# Changes to a minibinder against a VOC domain-containing protein

The target is a VOC domain-containing protein from Actinomycetes.

Target sequence: MDELFAGIAVADFPRALEWYRRLFGRDPDVVAHDREVLWQVSGTGWVFVVEDAVRAGRGLVAVSVPDLDGLLRDLAARSIRSGPVTREGEDARKAVVPDPEGNSIAFIEVAGA

Starting minibinder sequence: SERAYRELEELFKEHYPIFYRLLRRHAEFIGGLLEGVRVELEENPEDGSLAIRFIFPKAPPGFRLFEIINQKFPPEIREEIERIVAQ

Predicted structure:
């Protein structure tokens, strides 16, 4: 296994595309077709957003970040509200960001990583 | 052109294997309907990043566009891409 592609299903693709542009702070890296886009979030990790009304709103994706406070500040500047920062064991902090349809994007900072 | 498509596919296979795999996935998903494929380049004037747009006129509606965007290629790779698309 070489790459991971984590899928986020949405019902309203145009709204989701604009929201995820604000979440990631950039355009997608790939447009696969008019109902699917992808961001590369690490060297081998991708998040894709796809129109799939049956699966919409049931996603849970976690991404590690080097600077959670900086990320949350950037999200707030782009009008994206996160849940509270919580601790994950002894060495990690997490914030969960719901998208407009109920999918959850968790951002995790691991100390010393 | 189909020639430009195939040469870019080879360049991605060598230098950008994830773009190669995603492009191949798309080609397989549309059943290999590659006839008349066009490749277009667009530079973002604000930051110089390159978009590479593949247009598959024989594919079903909604599957005719595959695009790689926001790319800052090394100069030699960018020159090769431009050369391939210009021919």
């Amino acid at each position: 296994m070489d790459e991971l592609f984590a899928g986020i299903a949405v019902a309203d693709f145009p709204r989701a595309l604009e929201w995820y542009r604000r979440l990631f702070g950039r355009d997608p890296d790939v447009v696969a077709h008019d109902r699917e886009v992808l961001w590369q979030v690490s060297g081998t990790g991708w998040v894709f957003v796809v129109e799939d009304a049956v699966r919409a709103g049931r996603g849970l994706v976690a991404v590690s970040v080097p600077d959670l406070d900086g990320l949350l500040r950037d999200l707030a500047a782009r009008s994206i509200r996160s849940g509270p920062v919580t601790r994950e064991g002894e060495d990690a902090r997490k914030a969960v960001v719901p998208d407009p349809e109920g999918n959850s994007i968790a951002f995790i900072e691991v100390a010393g990583a | 052109s189909e020639r430009a498509y195939r040469e870019l596919e080879e360049l991605f296979k060598e230098h950008y294997p994830i773009f190669y795999r995603l492009l191949r996935r798309h080609a397989e998903f549309i059943g290999g309907l590659l006839e008349g494929v066009r490749v277009e380049l667009e530079e973002n004037p604000e930051d110089g990043s390159l978009a590479i747009r593949f247009i598959f006129p024989k594919a079903p509606p909604g599957f005719r566009l595959f695009e790689i965007i926001n790319q800052k290629f090394p100069p030699e790779i960018r020159e090769e891409i431009e050369r391939i698309v210009a021919q």

All structures and binding changes described here are computational predictions, and none was measured at the bench.

## Gly62Asp

Gly62, in a binder loop, made a backbone-to-backbone hydrogen bond with the target's Asp34. Replacing it with aspartate was predicted to improve binding, and this variant became the parent sequence, the basis for further changes.

Asp62 kept the backbone bond, and its side chain packed against the target's Arg35 and formed a salt bridge with it. It also brought a negative charge near Asp34, but the attraction to arginine apparently outweighed that repulsion.

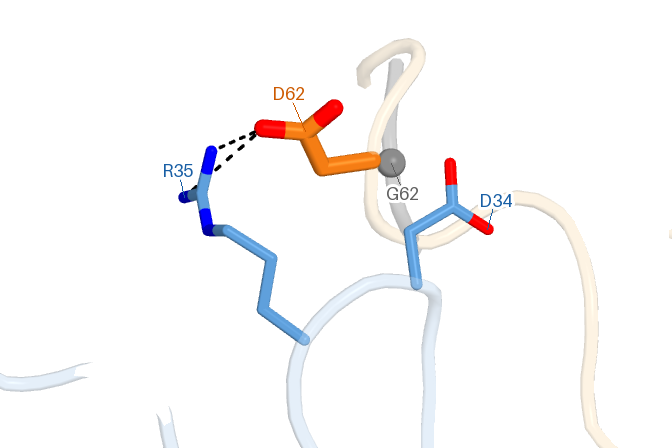
Gly62Asp beside the target's Asp34 and Arg35, with the old side chain in gray, the new one in orange and target residues in blue. Only one of the repeated predictions is pictured each time, with dashes for its possible hydrogen bonds; only those that persist from model to model count as bonds in the text.

## Ile18Ala/Glu67Tyr

Ile18, in the binder's second helix, rested against the target's Glu3 and Trp46. Glu67, in its third strand, packed on the target's Val31 and shared backbone hydrogen bonding with it. The modelled interaction got stronger, and both changes were carried forward.

The new residues kept the same partners. Relative to the parent, the binder's Arg21 gained packing and a salt bridge with the target's Asp2, and its Leu22 gained contact with Trp46. Alanine may have let the helix settle closer, while an aromatic ring may suit nonpolar Val31 better than a carboxylate does. Neither change was tested alone.

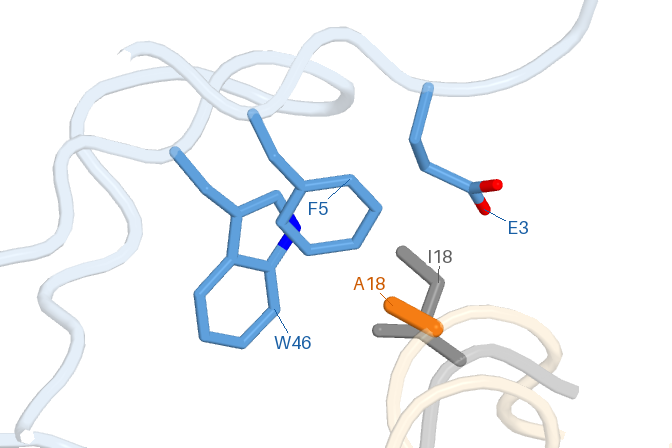
Ile18Ala with the target's Glu3, Phe5 and Trp46.

## Pro61Tyr/Leu65Gln

The binder's loop residue Pro61 only grazed the target's Asp34, and Leu65, in the third strand, lay at the margin of the target's Val31, Ala32 and His33. Together the changes were computed to be unfavorable.

Tyr61 found no consistent partner and Gln65 remained peripheral. The binder's Asn70 exchanged a hydrogen bond to the target's Asp27 for bonds to the backbone of Asp27 and Pro28, while Leu22 lost contact with Trp46. The original proline and leucine may help shape the binder itself.

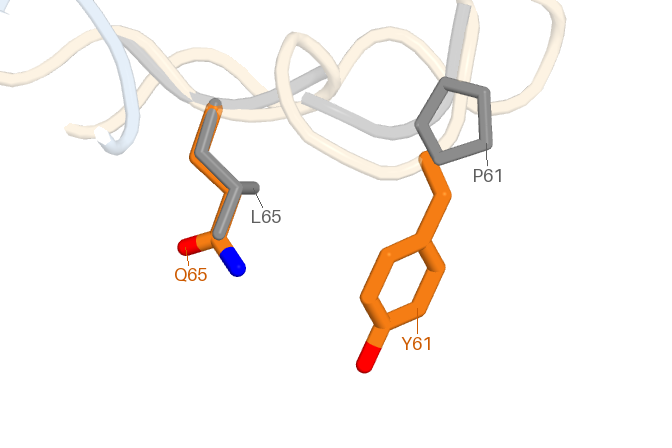
Pro61Tyr/Leu65Gln, with no target residue near enough to be drawn.

## His26Asn

His26, in the binder's second helix, formed a hydrogen bond with the backbone of the target's Ala32. With asparagine here, predicted binding was reduced.

Asn26 made only slight contact with Ala32. Asparagine can also donate hydrogen bonds, but its shorter side chain probably could not reach as histidine had.

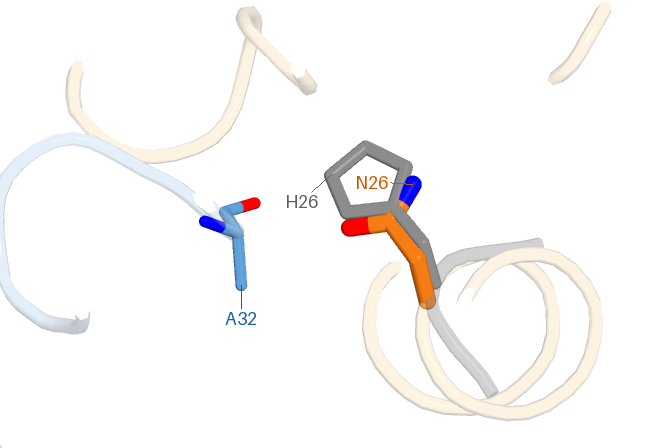
His26Asn next to the target's Ala32.

## Phe63Tyr

Phe63, in a binder loop, packed against the target's His33. Adding a hydroxyl to its ring was predicted to destabilize the complex.

Tyr63 still lay against His33, so the contacts do not explain the result. Possibly the hydroxyl was partly shielded from water without gaining a hydrogen bond in return.

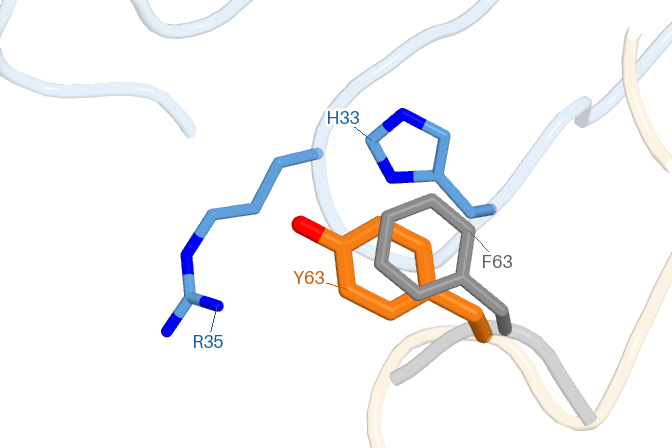
Phe63Tyr with the target's His33 and Arg35.

## Ile68Arg/Gln71Lys

Ile68, in the binder's third strand, lightly touched the target's Asp29 and Val30, and the loop residue Gln71 brushed Asp29. The pair was predicted to be strongly deleterious.

No reliable bound arrangement emerged. Positive charges near an aspartate look attractive on paper, but Ile68 may support the binder's core or strand, a role that arginine would fill poorly. A contribution from Lys71 cannot be excluded.

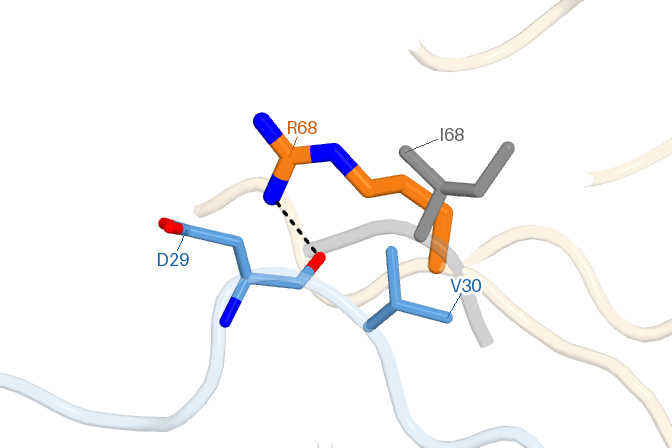
Ile68Arg near the target's Asp29 and Val30.

## Leu65Val

This variant shortened the binder's Leu65, which had only glancing contact with the target's Val31, Ala32 and His33. The modelled interaction got weaker.

Val65 was just as peripheral, although the binder's Asn70 lost its hydrogen bond to the target's Asp27. The direct contacts offer little explanation. Since glutamine here also accompanied a decline, leucine may help position the strand through packing within the binder.

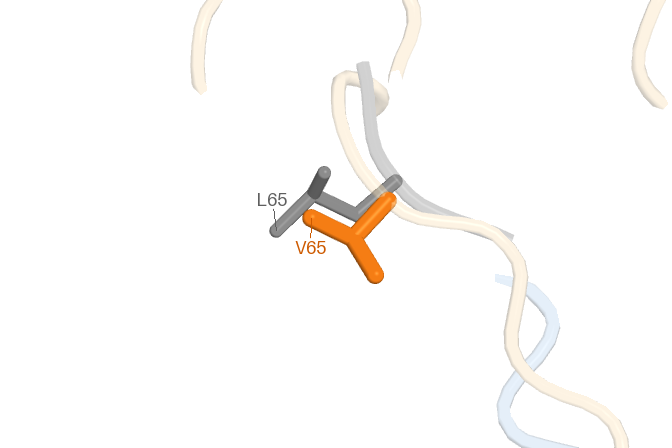
Leu65Val, with no target residue within drawing range.

## Arg25Lys/Phe63Gln

Arg25, in the binder's second helix, formed a salt bridge with the target's Glu36, while Phe63 leaned on the target's His33. Predicted binding fell sharply when both were replaced.

Lys25 preserved the salt bridge, but Gln63 hardly reached His33. The binder's Phe29 now packed on that histidine, and Asp62 was no longer close to the target's Asp34. Loss of the aromatic ring at 63 is a plausible cause, though lysine may also be an imperfect substitute for arginine.

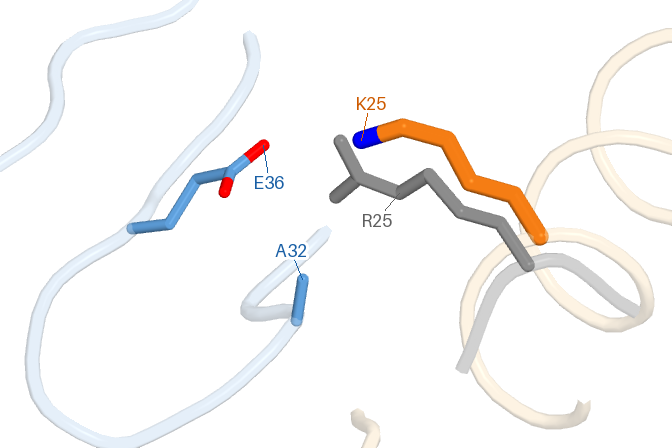
Arg25Lys with the target's Ala32 and Glu36.

## Arg25Glu/Phe66Thr

Here the binder's Arg25, partner of the target's Glu36, was changed along with Phe66, a third-strand residue covering the target's Val30 and Ala32. This combination was computed to be highly unfavorable.

The binder could not be placed with confidence. Glutamate at 25 would face another negative charge, and threonine at 66 would cover much less of the nonpolar patch. Either could have been sufficient.

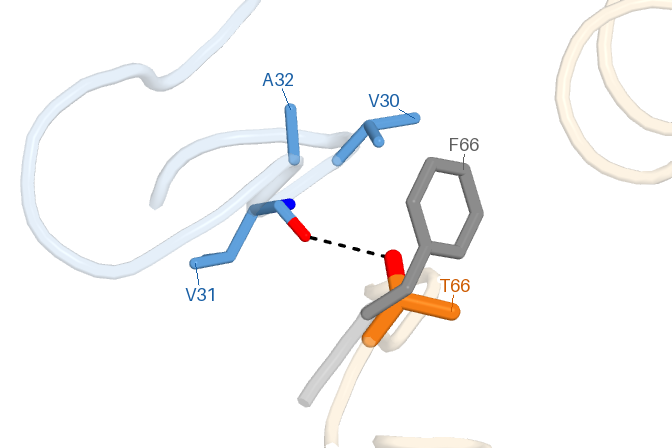
Phe66Thr opposite the target's Val30, Val31 and Ala32.

## His26Asn/Ile69Gly

The binder's His26 bonded to the backbone of the target's Ala32. Ile69, in the loop after the third strand, packed on the target's Pro28 and Asp29 and made a backbone-to-backbone hydrogen bond with Asp29. The two changes were predicted to stabilize the complex, and both entered the parent sequence.

Asn26 again scarcely touched Ala32, and Gly69 retained only the backbone bond. The binder's Asn70 gave up its earlier bond to the target's Asp27, bonding instead to Asp29 and to the backbone of Asp27 and Pro28. Leu22 lost its contact with Trp46.

Because His26Asn alone had reduced predicted binding, Ile69Gly probably supplied the gain, although it was never tested separately. Glycine permits backbone angles that isoleucine disfavors, which may have let Asn70 fit against the target loop.

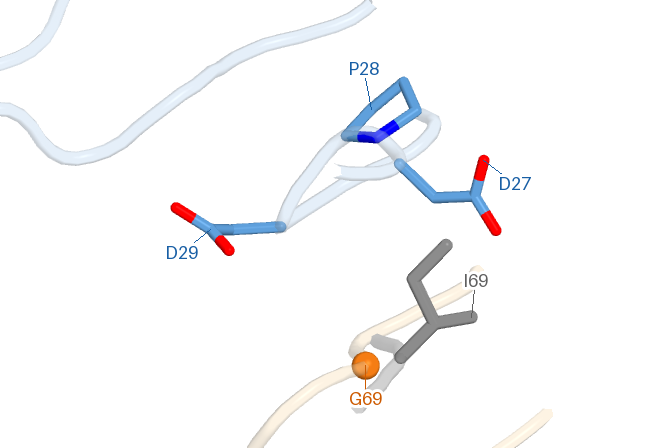
Ile69Gly with the target's Asp27, Pro28 and Asp29.

## Ala18Asn/Phe63Leu

In the new parent, the binder's Ala18 packed on the target's Glu3 and Trp46 and made a backbone hydrogen bond to Glu3. Phe63 still rested on the target's His33. Changing both was predicted to be severely deleterious.

The resulting complex was too uncertain for contacts to be read. Asparagine is more polar than alanine and less suited to a helix, while leucine lacks a flat ring to lay against histidine, so both are suspects.

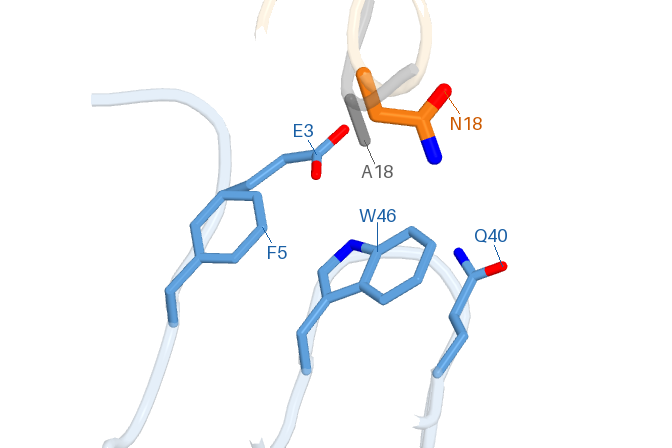
Ala18Asn among the target's Glu3, Phe5, Gln40 and Trp46.

## Phe66Tyr/Tyr67Val

These neighbors sat in the binder's third strand, Phe66 against the target's Val30 and Ala32, and Tyr67 packed and backbone-bonded to Val31. The modelled interaction became much weaker.

Both replacements kept those contacts. In the binder's helix, Leu22 shifted from the target's Val30 to Trp46, and Arg21 stopped packing on Asp2. A hydroxyl at 66 may have disturbed the nonpolar junction of helix and strand, or valine may have covered Val31 less well. An interface can keep most of its partners and still fit less well.

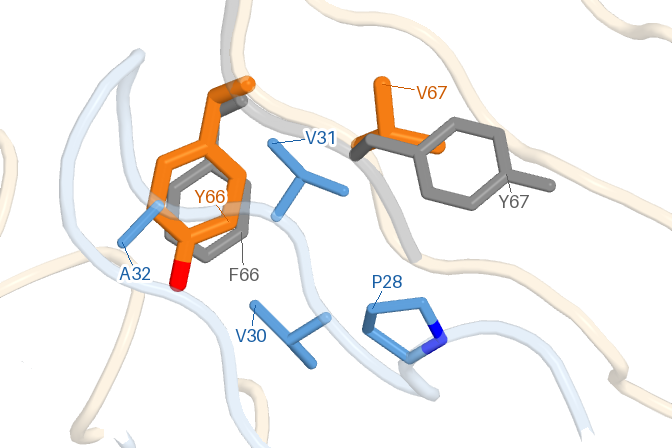
Phe66Tyr/Tyr67Val with the target's Pro28, Val30, Val31 and Ala32.

## Ala18Tyr/Phe63Leu

This variant enlarged the binder's Ala18, beside the target's Glu3 and Trp46, and substituted leucine for Phe63, which contacted the target's His33. Predicted binding was greatly reduced.

No dependable binding mode was found. Tyrosine may be too bulky for a site that had accommodated isoleucine and alanine. However, Phe63Leu was also present in the Ala18Asn variant and could account for both results.

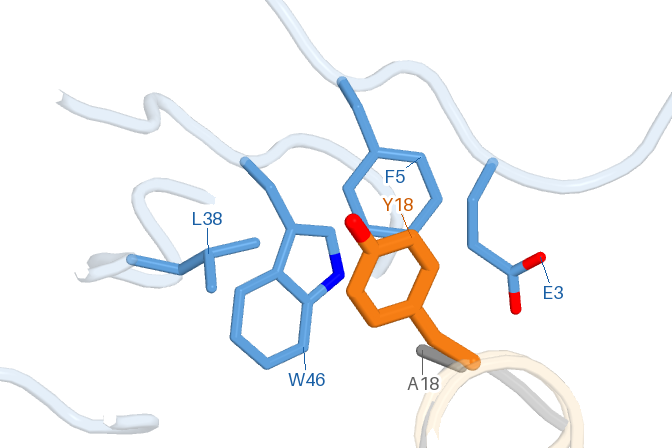
Ala18Tyr, laid onto the parent's pose, with the target's Glu3, Phe5, Leu38 and Trp46.

## Pro17Glu/Arg25His

Both positions lay in the binder's second helix, where Pro17 skimmed the target's Glu3 and Arg25 paired with Glu36. The changes were predicted to destabilize the complex substantially.

Glu17 put a negative charge near the target's Asp2, and His25 made no lasting contact. The binder's Arg21 also lost its packing on Asp2 and its salt bridge with Glu3. Histidine is shorter than arginine and usually uncharged, so electrostatic attraction probably suffered at both ends of this stretch of helix.

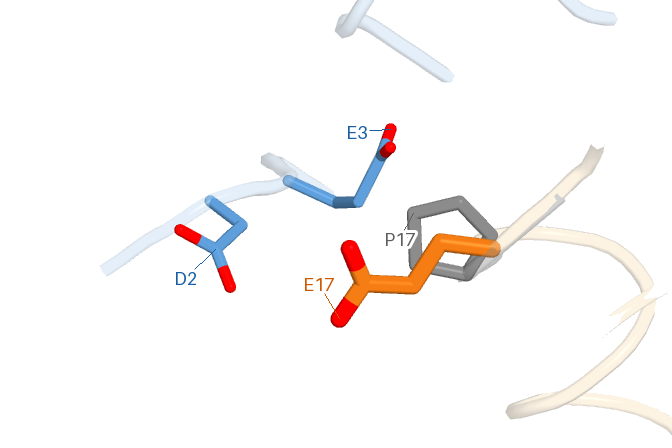
Pro17Glu near the target's Asp2 and Glu3.

## Arg25Tyr/Asp62Tyr

The binder's Arg25 and Asp62 formed salt bridges with the target's Glu36 and Arg35, respectively, and Asp62 also packed on Asp34 and Arg35. Tyrosine at both positions was computed to be very unfavorable.

Tyr25 had no stable partner. Tyr62 kept the backbone bond to Asp34 and both packed on and hydrogen-bonded to Arg35. These neutral contacts apparently could not make up for the lost charge pairs, though the share of each change is unknown.

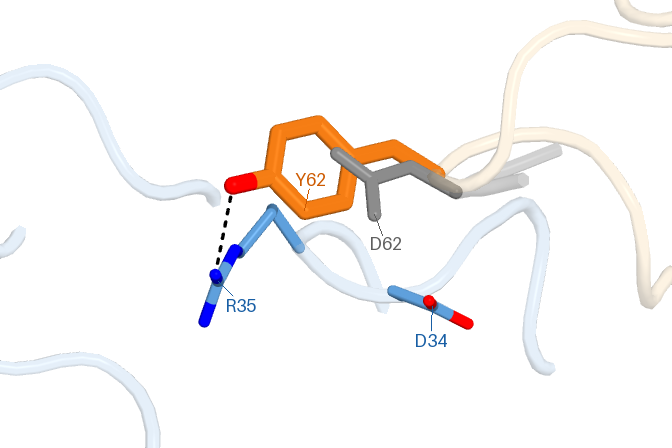
Asp62Tyr with the target's Asp34 and Arg35.

## Phe66Ala

This change removed the ring of the binder's Phe66 from its place against the target's Val30 and Ala32. On its own, it caused a large drop in predicted binding.

The variant had no well-defined position on the target. A methyl group would leave much of the patch uncovered, which suggests that Phe66 is an anchor. That reading fits the threonine variant, while the tyrosine variant hints that size alone may not suffice.

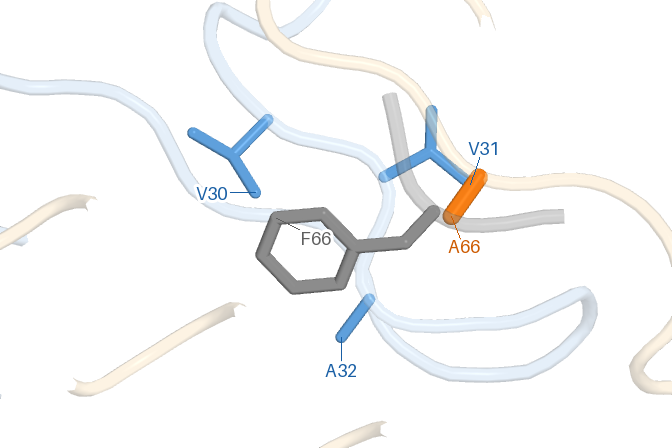
Phe66Ala facing the target's Val30, Val31 and Ala32.

## Leu22Trp

Leu22 projected from the binder's second helix into a hydrophobic patch formed by the target's Phe5, Val30 and Leu38. Tryptophan here was predicted to be strongly deleterious.

A confident bound structure was not obtained. Leucine probably filled the available space already, and the rigid, much larger indole would have pushed the helix away.

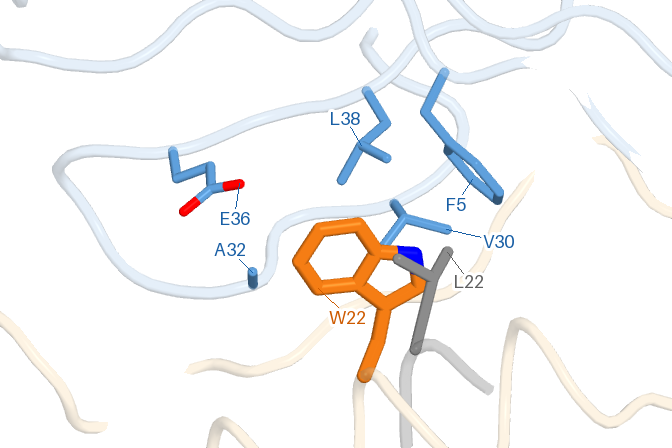
Leu22Trp amid the target's Phe5, Val30, Ala32, Glu36 and Leu38.

## Asn26Met/Ile68His

The binder's Asn26 lay just within reach of the target's Ala32, and Ile68 made faint contact with the target's Asp29 and Val30. With both replaced, the modelled interaction was far weaker.

The binder's placement was again uncertain. Methionine could not restore the hydrogen bond once made by His26, and its length may have caused crowding. Both variants that put a polar residue at 68 fared badly, consistent with a structural role for isoleucine, but each carried another change.

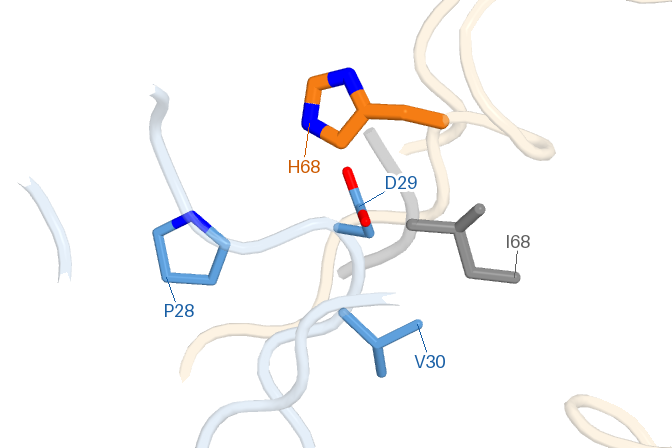
Ile68His, superimposed on the parent's pose, with the target's Pro28, Asp29 and Val30.

## The resulting design

The best design overall carried Ile18Ala/His26Asn/Gly62Asp/Glu67Tyr/Ile69Gly. Its predicted binding was much improved over the starting design, and its interface was modelled with confidence.

Final sequence: SERAYRELEELFKEHYPAFYRLLRRNAEFIGGLLEGVRVELEENPEDGSLAIRFIFPKAPPDFRLFYIGNQKFPPEIREEIERIVAQ

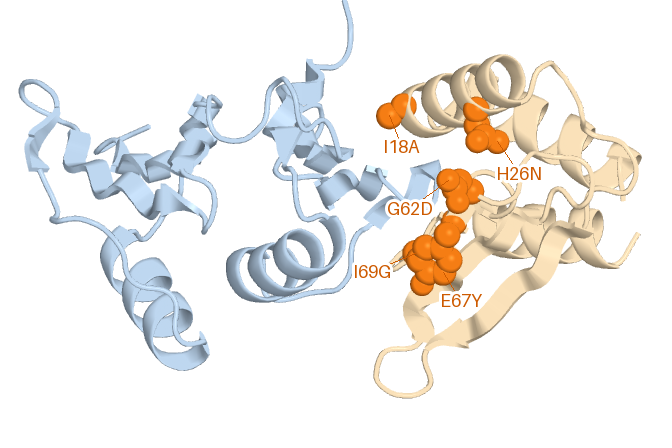
The final complex, with the target in pale blue, the binder in pale orange and the side chains that differ from the start as orange spheres.

## What this target wants from a binder

The predictions favor a closely fitted hydrophobic center. The binder's Leu22 sits on the target's Phe5, Val30 and Leu38, and its Phe66 on Val30 and Ala32, supported by Phe19 against Val30 and Trp46. Enlarging 22 to tryptophan or shrinking 66 to alanine is best avoided. Against the target's His33, where the binder's Phe29 also packs, position 63 favors phenylalanine even over tyrosine.

Around this center, the predictions favor complementary charges: binder Arg21 for the target's Asp2 and Glu3, Arg25 for Glu36, and Asp62 for Arg35. Acidic residues at binder positions 17 and 25 look risky, although both were tested only alongside other changes.

Backbone hydrogen bonds join binder positions 62, 67 and 69 to the target's Asp34, Val31 and Asp29. The favored design combines these with alanine at 18, tyrosine at 67, and a glycine at 69 that seems to let Asn70 engage the target's Asp27 to Asp29. Asn26 was carried along with that glycine, and histidine was favored at 26 in the only direct comparison. Leu65 and Ile68 appear worth keeping despite their slight contact with the target, probably because they help hold the binder's strand in place.